The target was a four-helix bundle protein from Cyanophyceae, and the sequence used may represent one domain of it. The site lay along a mostly helical face, where exposed aromatic and small nonpolar residues were bordered by positively charged side chains.

Target sequence: MKLSVYSFQDLQVYQLAFRCSVEIYDLAQHFPEETSACLTRQILATSRAVRAHIAAAWGKRRDRKALITQLSEAQLKAAEMQTWIEAAVAVGYLDGDAGQALSDHYRRIFSSLDQLMEGALVGERRRSEDSTNDLPATA

Starting minibinder, 63 residues: MLTEEDIEKAYDIAIAYLQMFFIKYLDDDDIDDEEFKEEFQEGYEAADKEVDEFLEKQRKKRR

Predicted structure:
């Protein structure tokens, strides 16, 4: 199932963000309806925003400034997710071990986006067979 | 709880929609930044709607 490193299907950070957003969707269905409406709305919307900005970044990959802007927005949303996950754990809506696993995933997403922005800023213009890519498959 | 298969199928739906959008965008050299933002927002919301409908269908099967 592998494609070239420049195919959107090979963008690992999107796949991770997508899986996390589905896990968030599934878990949030069990949050208490009466007391959690704001938190549920925010955690769902923020998780979707992470992957939406990553997809927009791919669409803008030929415009370096626009690409970095979208990656930066995705990073901010990934950081917000850690805050929403902490809140859900603190109020008892989410198990502490599940919360830690999801937070670790969003930290990995944050780090991967940072690497992608570094690559976009530094070196891909000179890339004849270099390992530097705009959006590497592992990020 | 959703299964790994459910997640994989939802991902495939999202990818199919987004790849079709990206192909269309790459063929339009005249699209400006504001037009791209509007078109992407609409296309992404359509993909999300299809994903959400699939996930809700799968969740109901697990009751």
């Amino acid at each position: 199932m592998k494609l070239s490193v420049y195919s959107f299907q090979d963008l690992q950070v999107y796949q991770l963000a997508f899986r996390c957003s589905v896990e968030i969707y599934d878990l949030a269905q069990h949050f208490p309806e009466e007391t959690s409406a704001c938190l549920t709305r925010q955690i769902l919307a923020t998780s979707r925003a992470v992957r939406a900005h990553i997809a927009a970044a791919w669409g803008k990959r030929r415009d370096r400034k626009a690409l970095i802007t979208q990656l930066s927005e995705a990073q901010l949303k990934a950081a917000e997710m850690q805050t929403w996950i902490e809140a859900a754990v603190a109020v008892g809506y989410l198990d502490g071990d599940a919360g830690q696993a999801l937070s670790d995933h969003y930290r990995r997403i944050f780090s991967s986006l940072d690497q992608l922005m570094e690559g976009a800023l530094v070196g891909e213009r000179r890339r004849s067979e270099d390992s530097t890519n705009d959006l590497p498959a592992t990020a | 709880m959703l299964t790994e298969e459910d997640i994989e199928k939802a991902y495939d739906i999202a990818i199919a929609y987004l790849q079709m959008f990206f192909i269309k965008y790459l063929d339009d050299d005249d699209i400006d930044d504001e037009e791209f933002k509007e078109e992407f927002q609409e296309g992404y919301e359509a993909a999300d709607k299809e994903v959400d409908e699939f996930l809700e269908k799968q969740r109901k099967k697990r009751r």

The binder's first helix lay against target F8, Y14 and F18, while its second ran from target K60 past A55 and R51 to Y25. All structures and changes in binding described here were predicted by computation, and none was measured. Each trial made several replacements in the parent sequence, the best binder so far, and was compared with it.

Trial 1 combined A10H, Y11A and F40Q and was predicted to weaken binding greatly. No reliable complex emerged, leaving only the old contacts as a guide. Histidine may have crowded target F18, while alanine removed the ring that had rested against target Y14, Q15 and F18. Glutamine offered a polar group where target A55 and A56 had met a hydrophobic one.

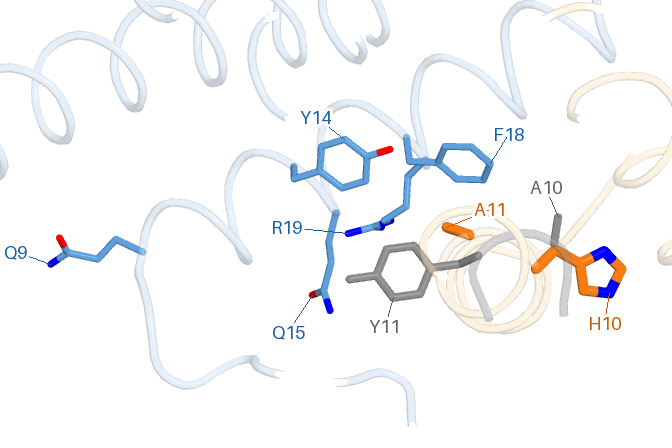
Y11A and A10H near target Y14, Q15 and F18, with old side chains in gray, new ones in orange and target residues in blue. Throughout, dashed lines are the polar contacts of just the one model drawn; a bond that most other predictions lack is treated as absent in the text.

In trial 2, Y11Q, I15Y, Q19L and F36D sharply weakened predicted binding. The binder could not be placed with confidence. Its Y11 and I15 had covered target F8, Y14 and F18, a surface that glutamine and a bulkier tyrosine may have fitted poorly. F36D also removed the ring lying over target G59 and K60.

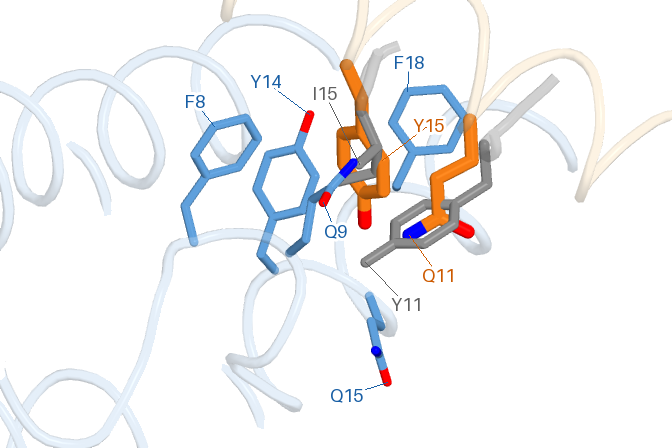
Y11Q and I15Y beside target F8, Q9, Y14 and F18.

L2Y, F22N and Y44D, in trial 3, were predicted to weaken binding severely, and the binding geometry was uncertain. Binder F22 had nestled among target F8, A55, W58 and G59, and binder Y44 had hydrogen-bonded to target R51. Short polar side chains probably could not fill the space of either ring.

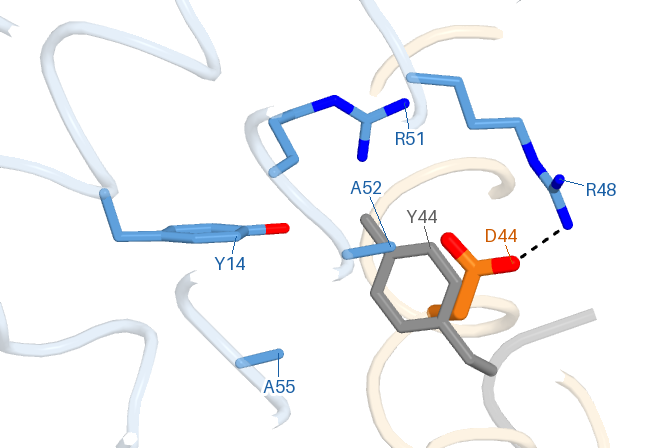
Y44D with target R51, A52 and A55.

Trial 4 introduced L2F, Y11F, K37L and D52E, which together were predicted to strengthen binding. Binder F2 gave up a backbone hydrogen bond to target D26 but touched target V22 as well as Y25 and D26. Binder F11 kept the tyrosine's partners and added target Q9, suggesting that the hydroxyl was dispensable. The longer binder E52 retained the salt bridge to target R48 and reached target Y25, whereas binder L37 only grazed target Q70. No single replacement could be credited, and all four entered the parent sequence.

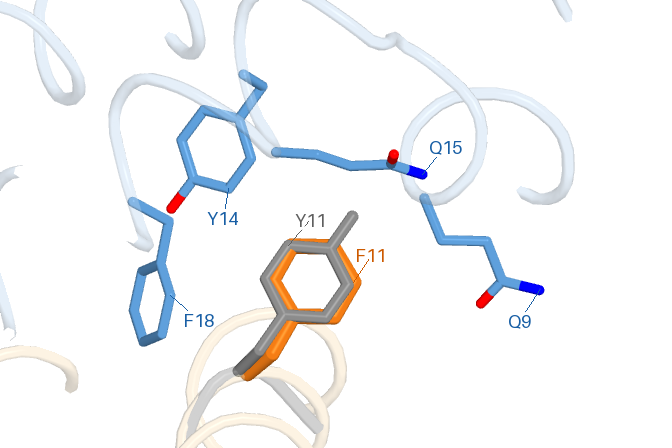
Y11F among target Q9, Y14, Q15 and F18.

With F2L, E4F, A10E and D48N, trial 5 was predicted to weaken binding substantially. It yielded no dependable structure. Two replacements removed the acids that had paired with target R19 and R51, and A10E put a charge where a methyl group had met target F18, so both charge pairing and nonpolar fit probably suffered.

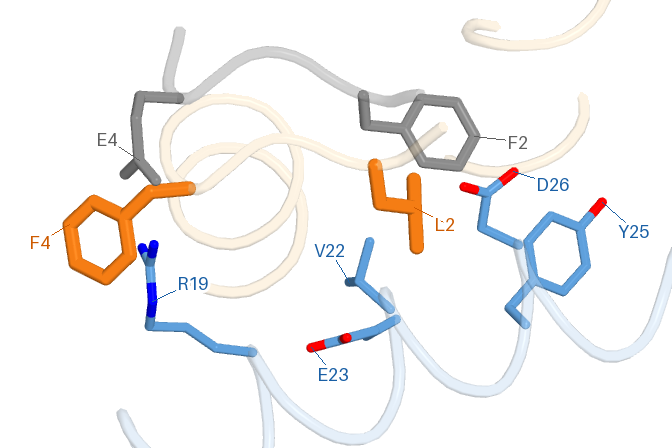
E4F and F2L, overlaid on the parent's bound position, near target R19, V22, Y25 and D26.

For F2L, L18F, F36H and E56M in trial 6, the prediction was much weaker binding. Binder L2 recovered the backbone hydrogen bond to target D26 but left target V22 and Y25. The new phenylalanine lost leucine's contact with target F8, the histidine did not hold target G59 and K60, and the methionine gave up the hydrogen bond to target Y25. Binder D33 also lost its salt bridge to target K60, and new contacts elsewhere evidently did not compensate.

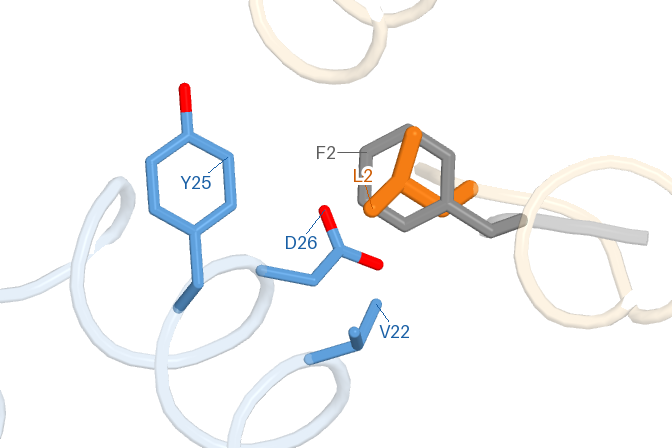
F2L next to target V22, Y25 and D26.

Trial 7, comprising A10E, F11L, L26E and F36Y, was predicted to weaken binding markedly and left the interface unresolved. A charge beside target F18 and the loss of the binder's F11 ring were plausible causes. The effect of adding a hydroxyl near target G59 and K60 could not be separated from these.

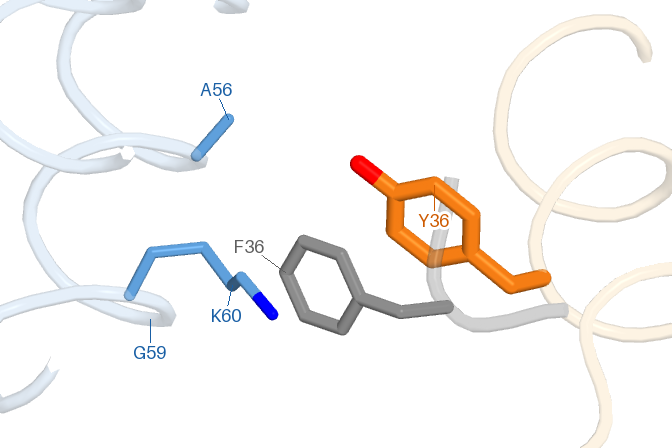
F36Y, superimposed on the parent complex, with target A56, G59 and K60.

I15S, Q19I, F36E and V51W followed in trial 8 and greatly weakened predicted binding. No trustworthy arrangement was found. Serine and glutamate removed hydrophobic side chains that had covered target F8 and G59, respectively, while tryptophan may have been too large for valine's place against target F18.

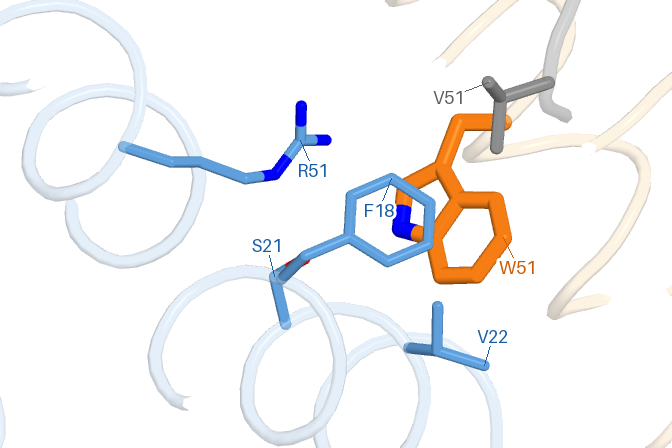
V51W, overlaid on the parent complex, near target F18, S21, V22 and R51.

In trial 9, A10V, F40Y and D48L were predicted to weaken binding by a wide margin. The new contacts could not be established. Leucine could not preserve the salt bridge to target R51, and the other two replacements may have crowded close contacts with target F18, A55 and A56.

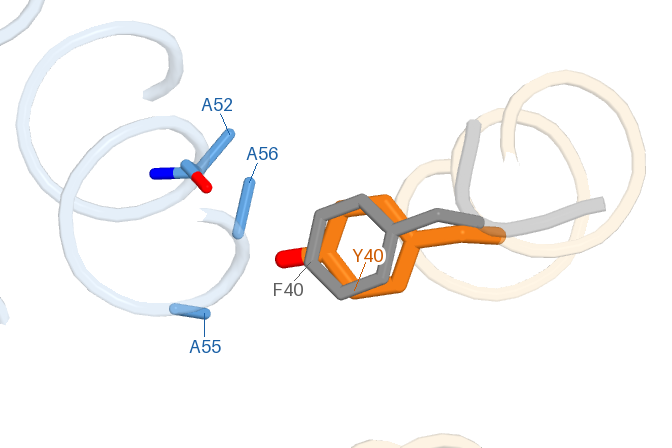
F40Y, superimposed on the parent complex, beside target A52, A55 and A56.

Trial 10 made L18A, I23L, F36V and E56Y, with a steep fall in predicted binding. The binder's placement was uncertain. Smaller side chains probably left gaps at target F8 and over target G59 and K60, and the glutamate that had hydrogen-bonded to target Y25 was gone.

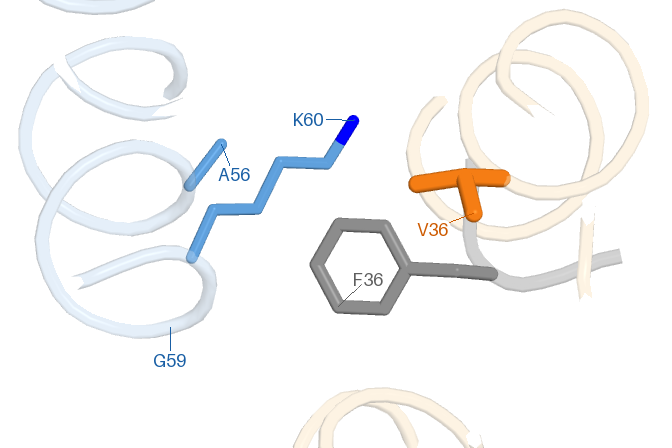
F36V facing target A56, G59 and K60.

A14Q, Q19E and F22Y, in trial 11, were predicted to strengthen binding. Binder Q14 kept alanine's contact with target F18 and added hydrogen bonds to target Y14 and R51. Binder Y22 stayed against target F8, W58 and G59 while hydrogen-bonding to the backbone of target A55. Both thus appeared to add polar partners while preserving nonpolar contact, whereas binder E19 only brushed target S7 and Q9. Elsewhere, binder D27 paired with target R62, and target Y14 lost contact with binder I15 but gained a hydrogen bond to binder Y44. The three replacements were carried forward into the parent sequence.

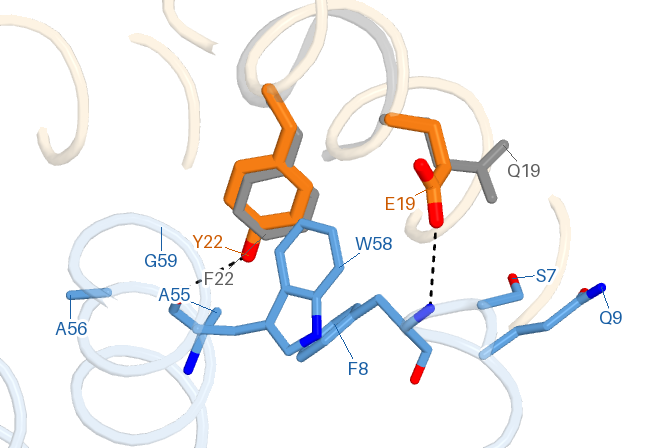
F22Y and Q19E with target S7, F8, Q9, A55, W58 and G59.

Trial 12 brought L18V, D27E, D33H and Y44N and was predicted to weaken binding severely. The salt bridges to target R62 and K60 disappeared, even though D27E preserved the charge. Binder N44 touched only target A52, apparently too short for tyrosine's hydrogen bonds to target Y14 and R51. Binder V18 kept target F8 but no longer reached target A55.

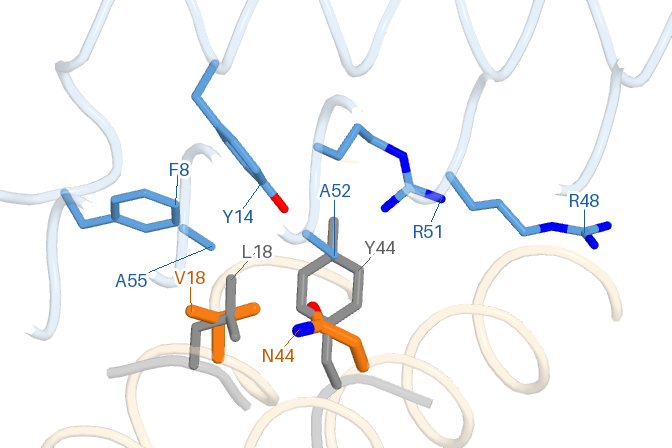
Y44N and L18V near target F8, Y14, R51, A52 and A55.

With I15A, D33N and G43Y in trial 13, binding was predicted to weaken. Binder A15 lost contact with target F8, and binder Y43 found no lasting partner. Binder N33 removed a like charge near target D63 but traded the salt bridge to target K60 for a hydrogen bond. Binder Y44 also exchanged its hydrogen bond to target Y14 for bonds to the target backbone.

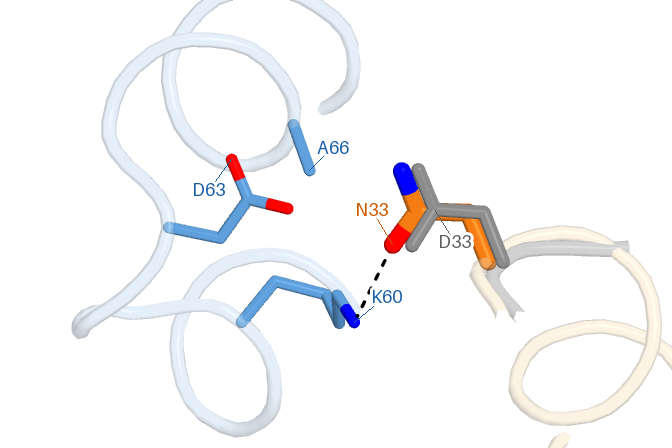
D33N beside target K60, D63 and A66.

Trial 14, with E8S, A10S and L26A, was predicted to weaken binding greatly and gave no credible complex. The old contacts did not explain so large an effect: binder E8 and L26 had been marginal, and serine was a modest change beside target F18.

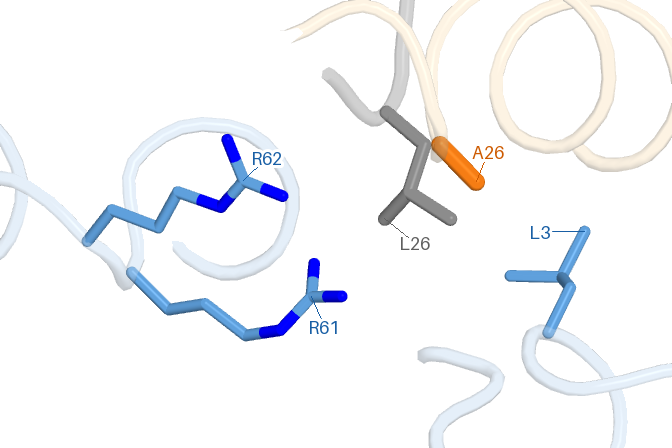
L26A with target L3, R61 and R62.

Y22F, Y44D and E56D weakened predicted binding in trial 15. Binder F22 kept its neighbors but lacked the hydroxyl to bond with target A55, while binder D56 still bonded to target Y25. Hydrogen bonds to target Y14 and R51 vanished from both binder position 44 and the unchanged binder Q14, suggesting that Y44 had helped organize a shared network.

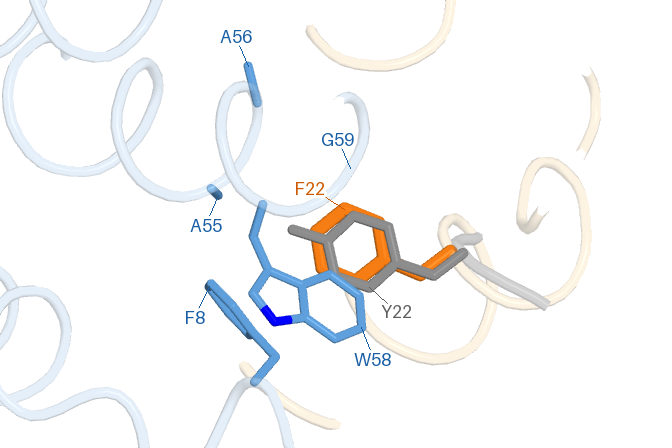
Y22F among target F8, A55, W58 and G59.

In trial 16, F2H, Y22I and Y44W were predicted to weaken binding sharply. No reliable interface was obtained. Isoleucine lacked the ring and hydroxyl used near target W58 and A55, and tryptophan probably could not reproduce tyrosine's bonds to target Y14 and R51. Histidine offered a more polar face to target V22 and Y25.

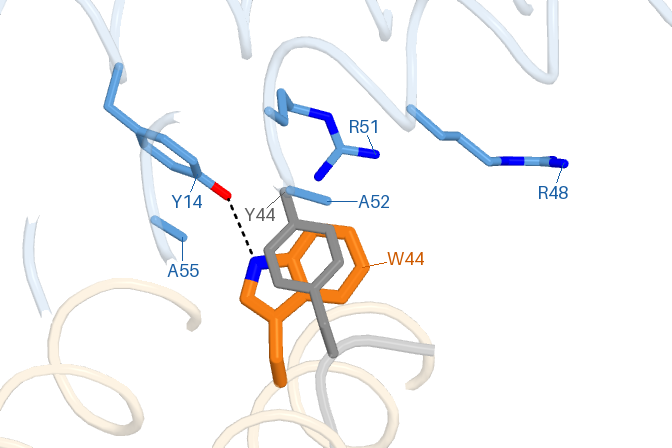
Y44W near target Y14, R51, A52 and A55.

Trial 17 combined I15V, F36E and E52A, and predicted binding was far weaker. Binder V15 no longer reached target F8, and binder A52 lost both target Y25 and the salt bridge to target R48. Binder E36 exchanged aromatic contact for a salt bridge to target K60, and binder D48 paired with target R48, but these new charge pairs apparently did not offset the losses.

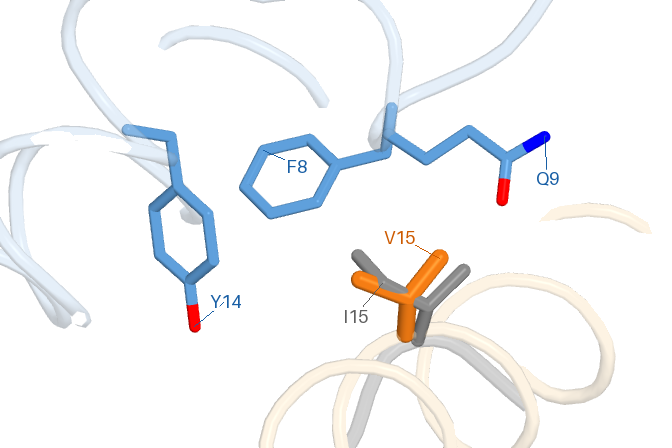
I15V beside target F8, Q9 and Y14.

The best design came from trial 11 and carried L2F, Y11F, A14Q, Q19E, F22Y, K37L and D52E. It was predicted to bind far more strongly than the starting design, with a confidently modelled interface.

Final sequence: MFTEEDIEKAFDIQIAYLEMFYIKYLDDDDIDDEEFLEEFQEGYEAADKEVEEFLEKQRKKRR

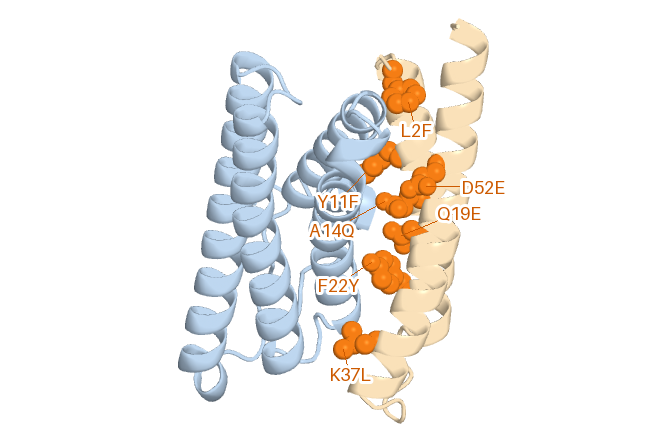
The final complex, with the target in pale blue, the binder in pale orange and side chains that differ from the start as orange spheres.

Because replacements always came in groups, preferences at single positions remained inferences. The predictions favored a broad hydrophobic face on the binder: F2 against target V22 and Y25, F11 against target Y14 and F18, I15 and L18 against target F8, and F36 and F40 over target G59, A55 and A56. Within that face, they favored side chains that combined close contact with hydrogen bonding, namely binder Y22 at the backbone of target A55, and binder Q14 and Y44 at target Y14 and R51. Around it, acids at binder positions 4, 27, 33, 48 and 52 matched target R19, R62, K60, R51 and R48, respectively. The predictions disfavored designs that enlarged binder A10, shortened I15 or L18, replaced F36 or Y44, or removed those acids.